The target is a PadR C-terminal domain-containing transcription regulator from Clostridium, possibly just one domain of the protein.

Target sequence: MNEVKHQESAPSKKIYSITELGLKELENWIINTNVEVPEFKKQFLIQLAWSGRLDINEVELLLSKYEAEVKKYISMCKEEQRREKHFKDRTNQEYFIWKMLYENMIMSYENELKWIEKVKEGLLNNLNKGN

Starting binder sequence: SSEALREYMRLVVNGATSDGGGELDALVSLNPIADLLERPGAISLDDARELLEVLRAARAAAMKKKKLQLFMAIDNAIRATKEAIRRSQ

Predicted complex (target, then binder):
């Protein structure tokens, strides 16, 4: 029936090397895939770009909703960081890279919070200009 | 319970495969999964093996969708599940 399977002499390591083939495909993808610069495809930024007809209070509500979402993700990212372990099958290089990826995500979320604060302050200043 | 574990698995899969929303629910669901994996005997070997299969599929989906945080959280759960399986043998 499946006579190709019978041709391997060892415990069919080459046939059962689907994991090894998968790892080679991953390595090729890593090496050969073009790197991308971050894109500004954030749904929230598009919502805000179209918000010019909203009342100031509605814009502040929108910003507060986004701020709350970002804070939830920061909280989860920090919890994931605390639970990260140096697992037996994780190399020292992988462990270091993963710590840096967590750091990058937290810095990115913190930058979003800083930016939201600037927008909120700017809205207050615009309200005060009419006085 | 095994019923709660299956609901957590469903939320992880939904978060990994959806085009929008569900990512936070998936991340939250990985917390009780991690807690179960840390407690000896809290999860059966059969459930741990099923969990491993589900998490591997979810990791691939998260990677394809470029969901970095979820991809990393799922990968950590995969490694913890493999450790839990080894301890049970």
């Amino acid at each position: 029936m499946n006579e190709v399977k019978h041709q391997e002499s060892a415990p069919s390591k080459k046939i059962y090397s689907i994991t090894e083939l998968g790892l080679k495909e991953l390595e090729n993808w890593i090496i050969n895939t073009n790197v991308e610069v971050p894109e500004f495809k954030k749904q929230f930024l598009i919502q805000l770009a179209w918000s010019g007809r909203l009342d100031i209070n509605e814009v502040e509500l929108l910003l507060s909703k986004y701020e709350a979402e970002v804070k939830k993700y920061i909280s989860m990212c920090k919890e994931e960081q605390r639970r990260e372990k140096h697992f037996k099958d994780r190399t020292n290089q992988e462990y270091f890279i993963w710590k840096m990826l967590y750091e990058n995500m937290i810095m990115s979320y913190e930058n979003e919070l800083k930016w939201i604060e600037k927008v909120k302050e700017g809205l207050l200043n615009n309200l005060n200009k009419g006085n | 319970s095994s019923e709660a574990l299956r609901e957590y698995m469903r939320l992880v899969v939904n978060g990994a495969t959806s085009d929008g929303g569900g990512e936070l629910d998936a991340l939250v669901s990985l917390n009780p999964i991690a807690d179960l994996l840390e407690r000896p005997g809290a999860i059966s070997l059969d459930d741990a093996r099923e969990l491993l299969e589900v998490l591997r599929a979810a990791r691939a989906a998260a990677m394809k969708k470029k969901k970095l945080q979820l991809f990393m959280a799922i990968d950590n759960a995969i490694r913890a599940t493999k450790e839990a399986i080894r301890r049970s043998q």

All structures and binding effects here are model predictions, and experiments might show something different.

Q: Is predicted binding tighter or looser after the binder mutation K66→Q?

A: Neither, really. Binder K66 sits in a loop and only grazes target E36, and glutamine finds no lasting partner, so there seems little to lose. The template, meaning the best design so far and the basis for each trial, remains the starting binder.

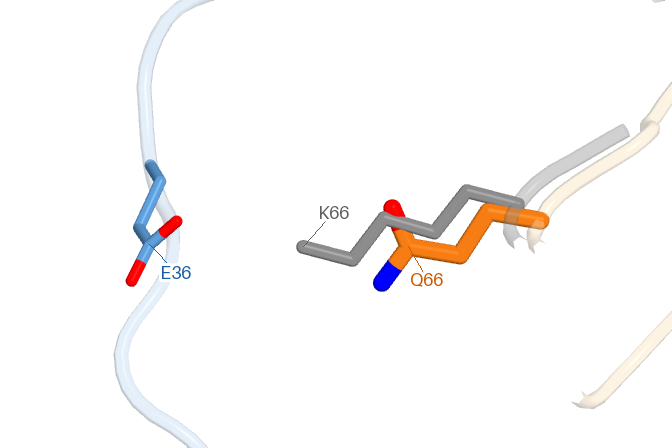
K66→Q near target E36, with the old side chain in gray, the new one in orange and target residues in blue. These views use one predicted model apiece and draw its polar contacts as dashes; the discussion ignores those that don't recur across predictions.

Q: Consider L30→K, in the binder's second helix. Does it raise, lower or preserve predicted binding?

A: It lowers it. Neither side chain holds a contact with the target, yet the binder shifts position. Target E80 loses its contacts with binder Q69 and A73 and hydrogen-bonds to binder N76 instead. The effect looks indirect: leucine may support the binder's own packing in a way that charged lysine cannot. L30 stays.

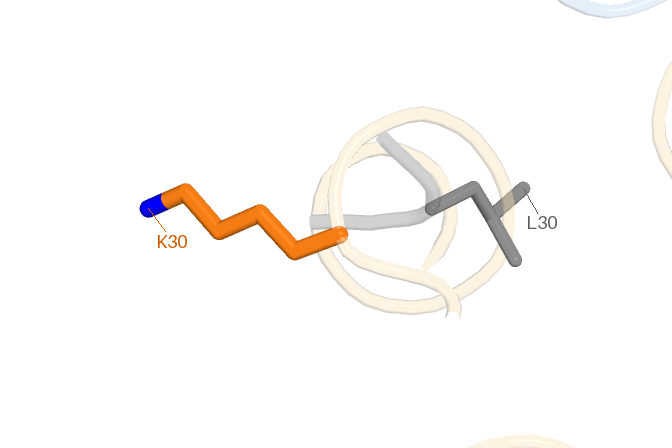
L30→K, with no target residue near enough to draw.

Q: Does K82→P, in the binder's fourth helix, disrupt the modelled association?

A: Yes, it does. Binder K82 forms a salt bridge with D89 in a target loop, and proline offers nothing in its place. Proline also lacks the backbone NH that a helix uses for hydrogen bonding, so the cost could come from the lost charge pair, a distorted helix or both. The template keeps K82.

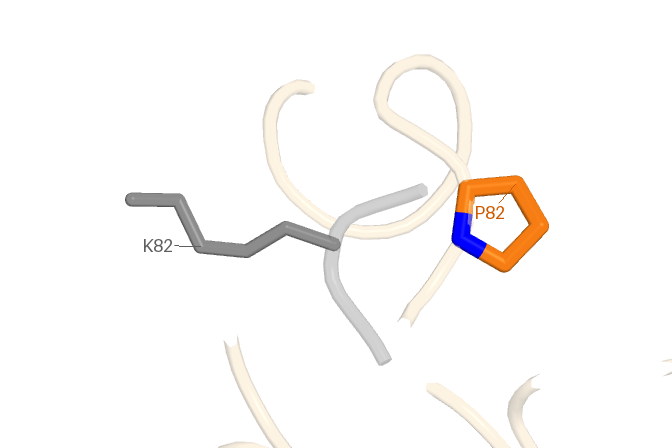
K82→P, with the old binder overlaid on the new pose and no target residue in drawing range.

Q: Briefly, what does L27→A do to predicted binding?

A: It impairs it. From the second helix, binder L27 rests against target Y73 and M76, while alanine reaches only M76. Binder L24 picks up contact with M76, but binder Q69 loses its hydrogen bond to target Y109 and binder A73 leaves target E80. A methyl group is probably too small to cover this hydrophobic patch, and leucine is retained.

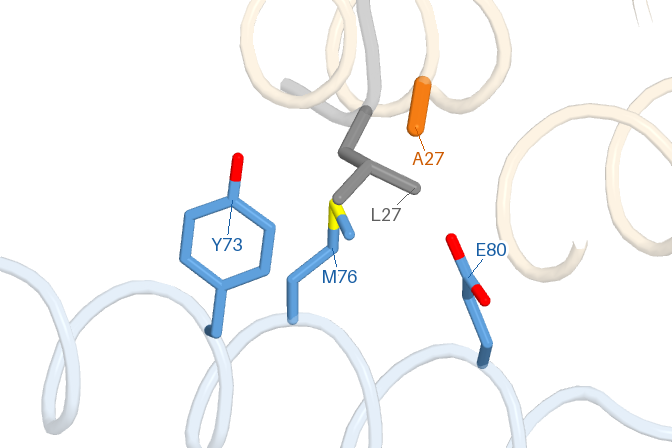
L27→A beside target Y73, M76 and E80.

Q: Does L27→Y make the computed association less stable?

A: Yes, much less stable. Tyrosine keeps the contact with target M76 but lies against E80 instead of Y73. Binder Q69 loses its hold on target E80, and binder L68 separates from target M105. Since both a smaller and a larger side chain give up Y73, the site seems to need something of leucine's size and shape. L27 stays.

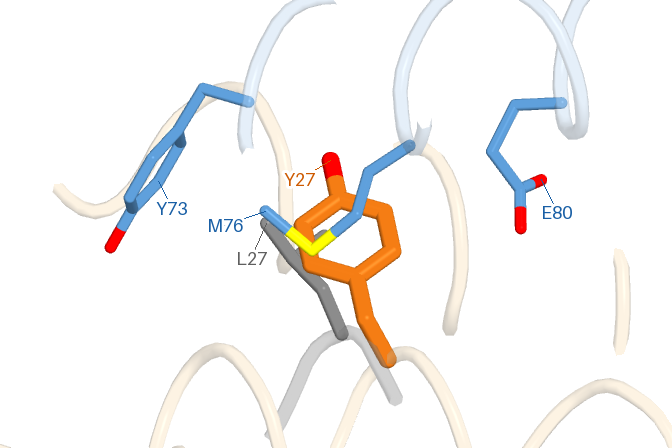
L27→Y with target Y73, M76 and E80.

Q: Tighter or looser predicted binding after L24→K?

A: Looser. Binder L24, also in the second helix, lies against target K72 and Y73. Lysine touches Y73 and M76 and gains a salt bridge to target E69, but its charge sits near the like charge of K72, and binder L27 loses Y73. The new bridge apparently cannot pay for the repulsion and altered packing, so the mutation is dropped.

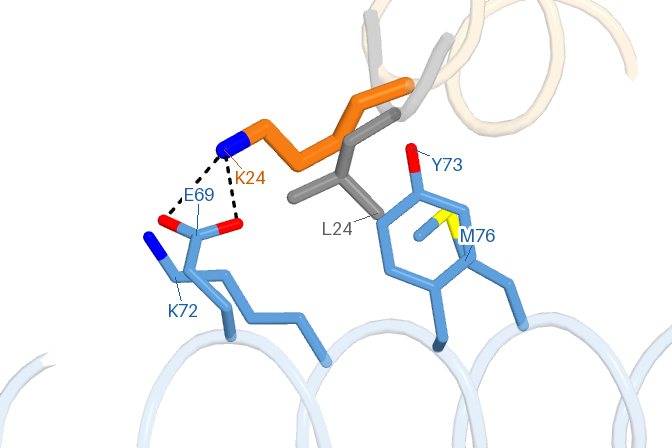
L24→K among target E69, K72, Y73 and M76.

Q: Consider P32→Q. Is binding expected to rise, fall or hold?

A: To rise. Neither residue at this second-helix position makes steady contact with the target. Target E80 trades binder Q69 for a hydrogen bond with binder N76, but that exchange also accompanies the unfavorable L30→K, so the contacts do not explain the gain. Removing a proline may let the helix take a better shape. The Q32 design becomes the template.

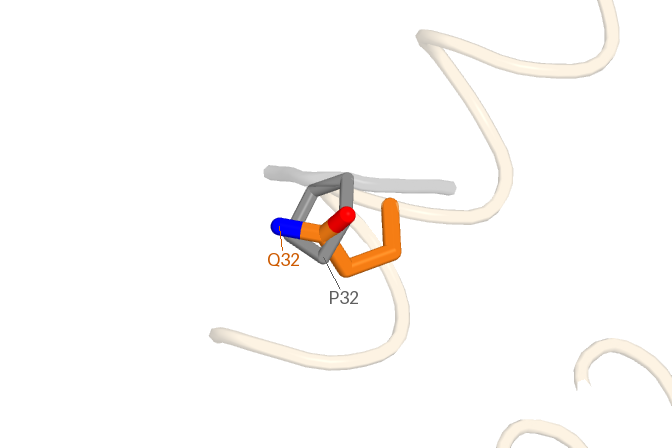
P32→Q, with no target residue close enough to show.

Q: Does A77→R disrupt the binder's predicted association with the target?

A: No, it promotes it. Binder A77, in the fourth helix, has no stable partner, whereas the long arginine side chain reaches target E80 and forms a salt bridge. It also comes near the positive target R83, but the attraction appears to outweigh that repulsion. R77 joins Q32 in the template.

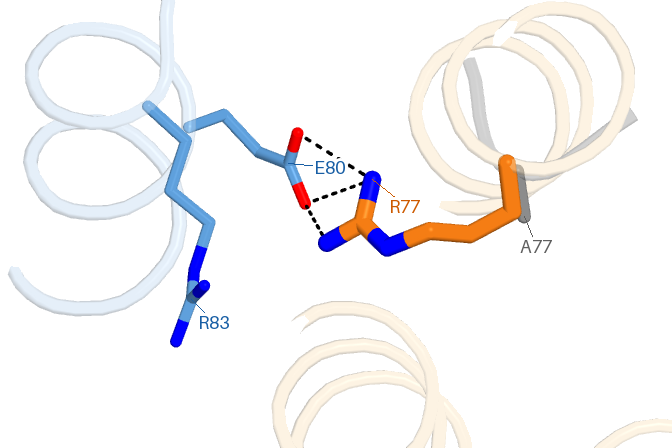
A77→R next to target E80 and R83.

Q: Briefly, R77→M and modelled binding?

A: It impairs it severely. Methionine is long but uncharged, and it makes no lasting target contact. The salt bridge to target E80 disappears, as do binder N76's hydrogen bond to E80 and binder A34's contact with target R83. Binder Q69 returns to E80 and binder N31 hydrogen-bonds to R83, without making up the loss. Taken with alanine, this suggests that arginine's charged tip matters more than length alone. R77 is kept.

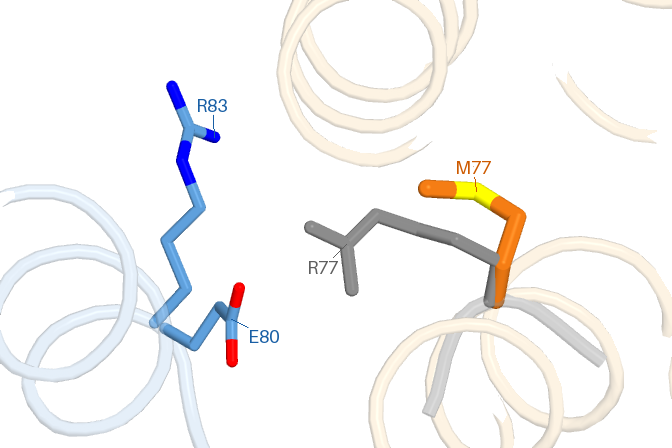
R77→M facing target E80 and R83.

Q: Does N31→T make the predicted association less stable?

A: No, stability is about the same. Binder N31, in the second helix, only brushes target M76, E79, E80 and R83. With threonine there, a backbone hydrogen bond to R83 appears but brings no clear benefit. The template is unchanged.

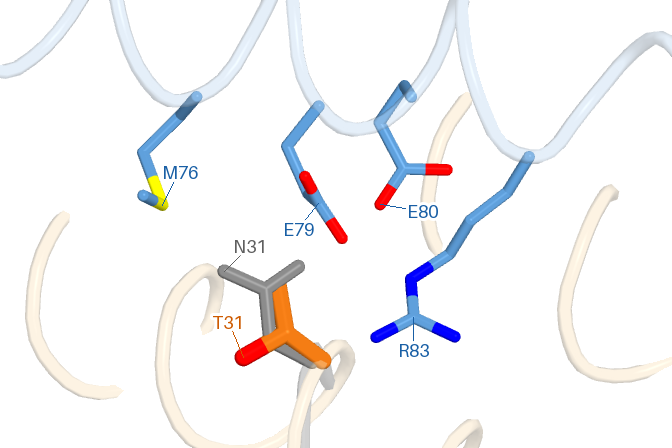
N31→T near target M76, E79, E80 and R83.

Q: Is computed binding tighter or looser with E23→R?

A: Neither. Glutamate and arginine both lean on target Y73 from the binder's second helix, and the backbone of neighboring L24 gains a hydrogen bond to that tyrosine. Reversing the charge makes little difference, which suggests this contact does not rely on it. E23 remains.

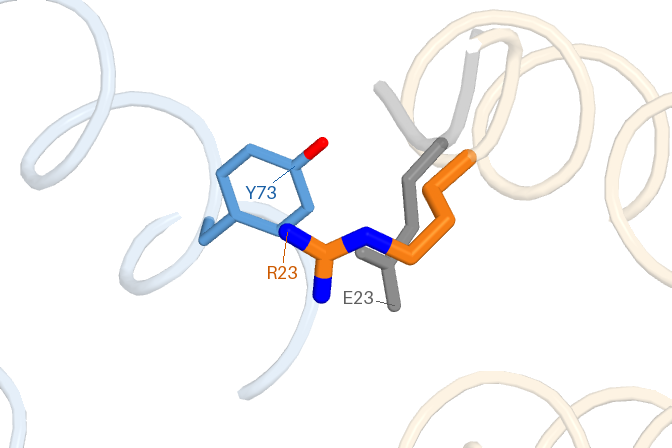
E23→R against target Y73.

Q: Consider E23→D. Does it raise, lower or preserve expected binding?

A: It preserves it. Aspartate is shorter than glutamate but still touches target Y73. Binder position 23 thus seems tolerant of changes in length as well as charge, unlike nearby position 27. With no gain, the mutation is not carried forward.

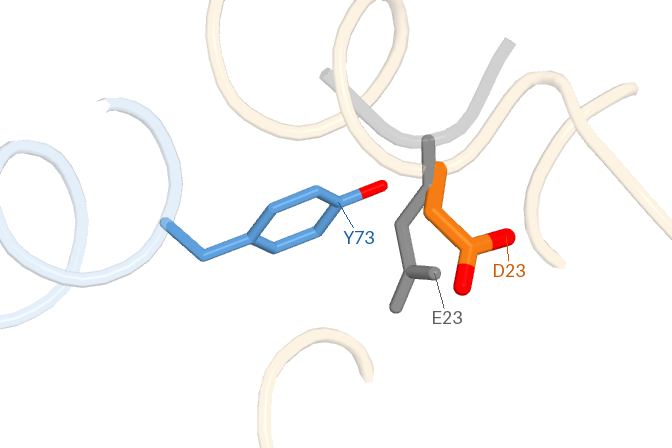
E23→D alongside target Y73.

Q: Does E38→N disrupt association in the model?

A: No, association is essentially unaffected. In the template, E38 of the binder's second helix forms a salt bridge with target R83, and neutral asparagine makes no steady contact. The bridge seems dispensable, perhaps because binder D35 also pairs with R83 in the template. E38 is left in place.

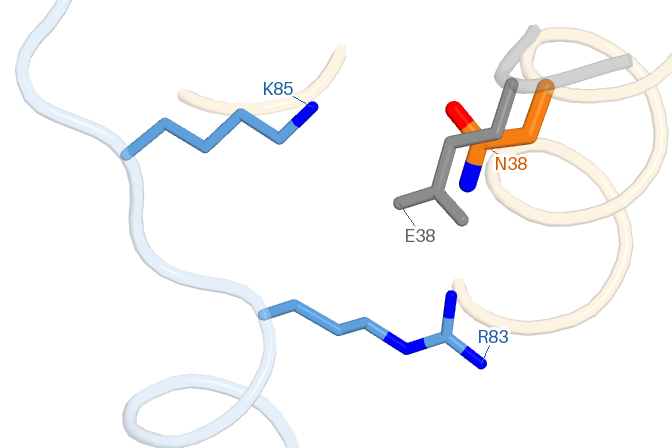
E38→N with target R83 and K85.

Q: Briefly, how does Q69→K affect predicted binding?

A: It impairs it greatly. Binder Q69, in the fourth helix, fits against target C77 and M105 and hydrogen-bonds to Y109 and the backbone of Y73. Lysine keeps M105 and Y109 and touches Y73, but loses C77 and the backbone bond. Binder E23 and L27 both come off Y73, and binder N76 switches from target E80 to E84. This largely nonpolar site probably suits a neutral amide better than a longer, charged side chain. Q69 stays.

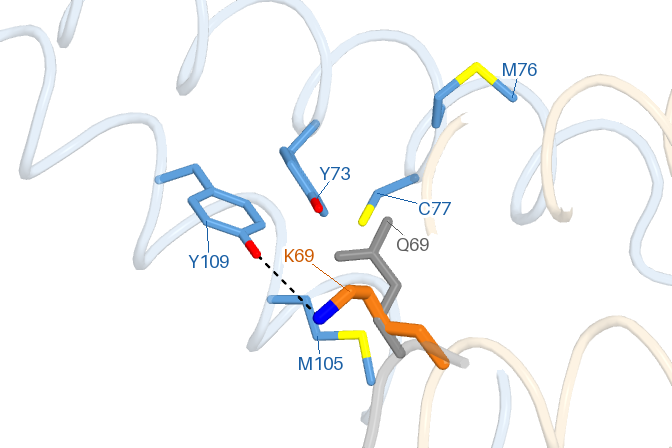
Q69→K amid target Y73, M76, C77, M105 and Y109.

Q: Does M72→V make the modelled complex less stable?

A: No, it is about as stable as before. Binder M72, in the fourth helix, nestles against target W98, L101 and Y102. Valine keeps these partners and adds a backbone hydrogen bond to W98, so a smaller hydrophobic residue seems sufficient. The template retains methionine.

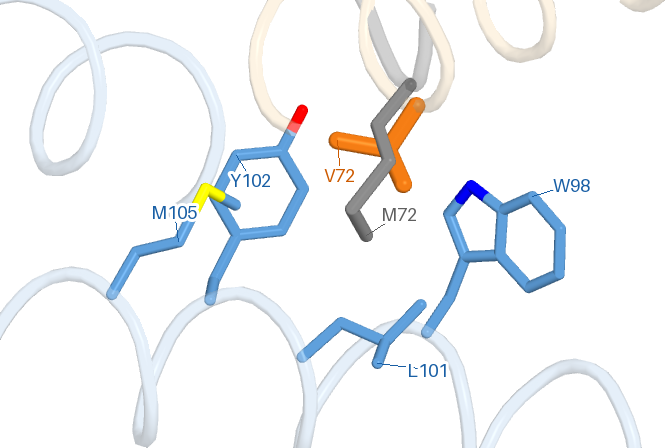
M72→V at target W98, L101, Y102 and M105.

Q: Tighter or looser predicted binding after L27→A, now on the template with Q32 and R77?

A: Looser. Alanine again keeps target M76 and loses Y73. Binder N31 gains contact with target R83, but binder V28 leaves M76, E38 loses its bridge to R83, and L68 leaves M105. The template's gains elsewhere do not seem to remove the need for leucine, which is kept.

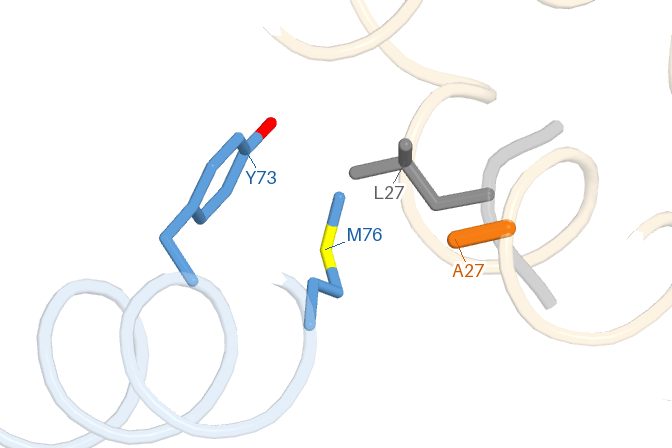
L27→A on the updated template, beside target Y73 and M76.

Q: Consider D35→E. Does predicted binding go up, go down or stay level?

A: It stays about level. Either acid at this second-helix position forms a salt bridge with target R83, whose flexible side chain can presumably adjust to the extra length. The template keeps D35.

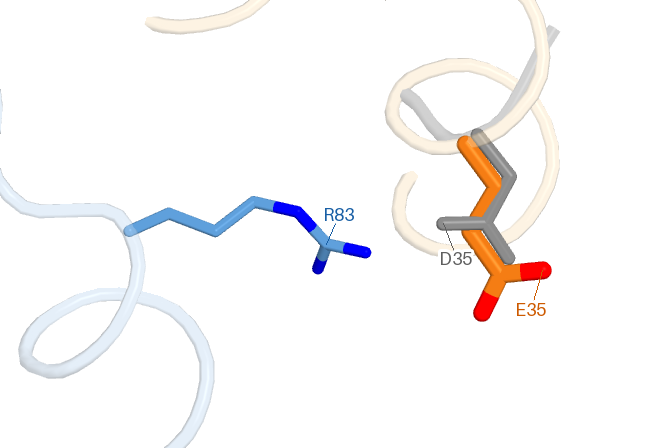
D35→E opposite target R83.

Q: Does K66→L disrupt the computed association?

A: No, it leaves it much as it is. In the current template, binder K66 forms a salt bridge with target E36, while leucine holds no contact. As with glutamine earlier, replacing the lysine has no clear cost, so this link between loops probably contributes little. The mutation is not adopted.

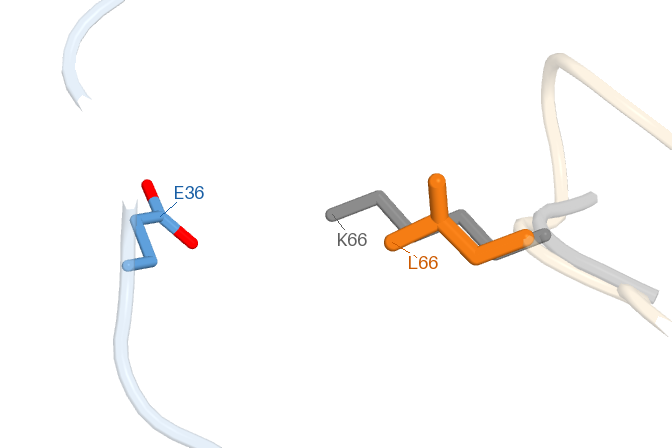
K66→L near target E36.

Q: Briefly, V28→L and predicted binding?

A: No real effect. Valine and leucine both rest on target M76 from the binder's second helix. The larger side chain is accommodated but finds no new partner, and V28 stays.

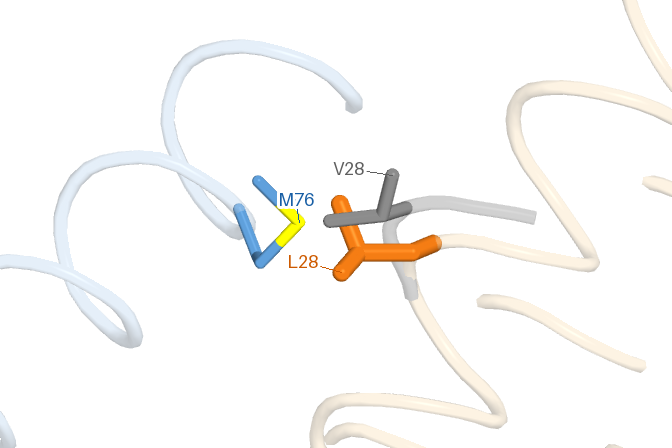
V28→L against target M76.

Q: Which design is best overall?

A: The template carrying P32→Q and A77→R. It is predicted to bind far better than the starting binder, and its interface is modelled with confidence.

Final binder sequence: SSEALREYMRLVVNGATSDGGGELDALVSLNQIADLLERPGAISLDDARELLEVLRAARAAAMKKKKLQLFMAIDNRIRATKEAIRRSQ

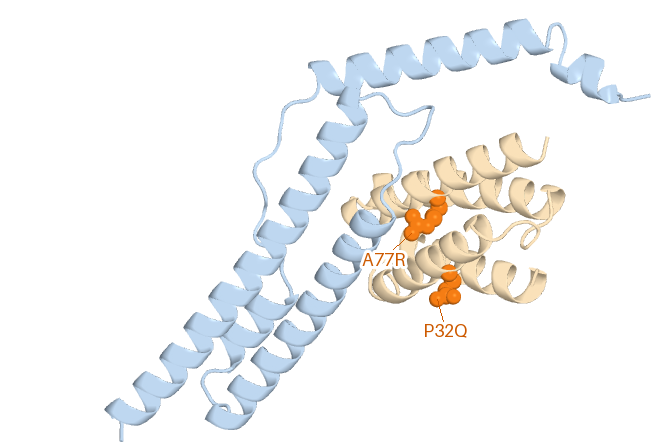
The final complex, with the target in pale blue, the binder in pale orange and the side chains that differ from the start as orange spheres.

Q: What does this target want from a binder?

A: The predictions favor well-fitted hydrophobic side chains over target K72, Y73 and M76, supplied by binder L24 and L27. They favor a neutral glutamine at binder position 69, hydrogen-bonding to target Y109 and the Y73 backbone, and an arginine at 77 to pair with target E80. At binder position 72, either methionine or valine serves the patch of target W98, L101 and Y102.

Binder K82, paired with target D89, is preferred to proline, the only alternative tried. Binder L68, F71, D75, N76, R79 and A80 also make up the modelled interface, reaching target residues such as F87, R90, W98 and M105, but their individual worth is untested. Binder positions 23, 28, 31, 35, 38 and 66 tolerate the substitutions tried, and the salt bridges from 38 and 66 each appear optional.

The predictions argue against lysine at binder positions 24, 30 or 69, against alanine or tyrosine at 27, against alanine or methionine at 77, and against proline at the helical positions 32 and 82. Positions 30 and 32 deserve care even though neither holds a contact with the target.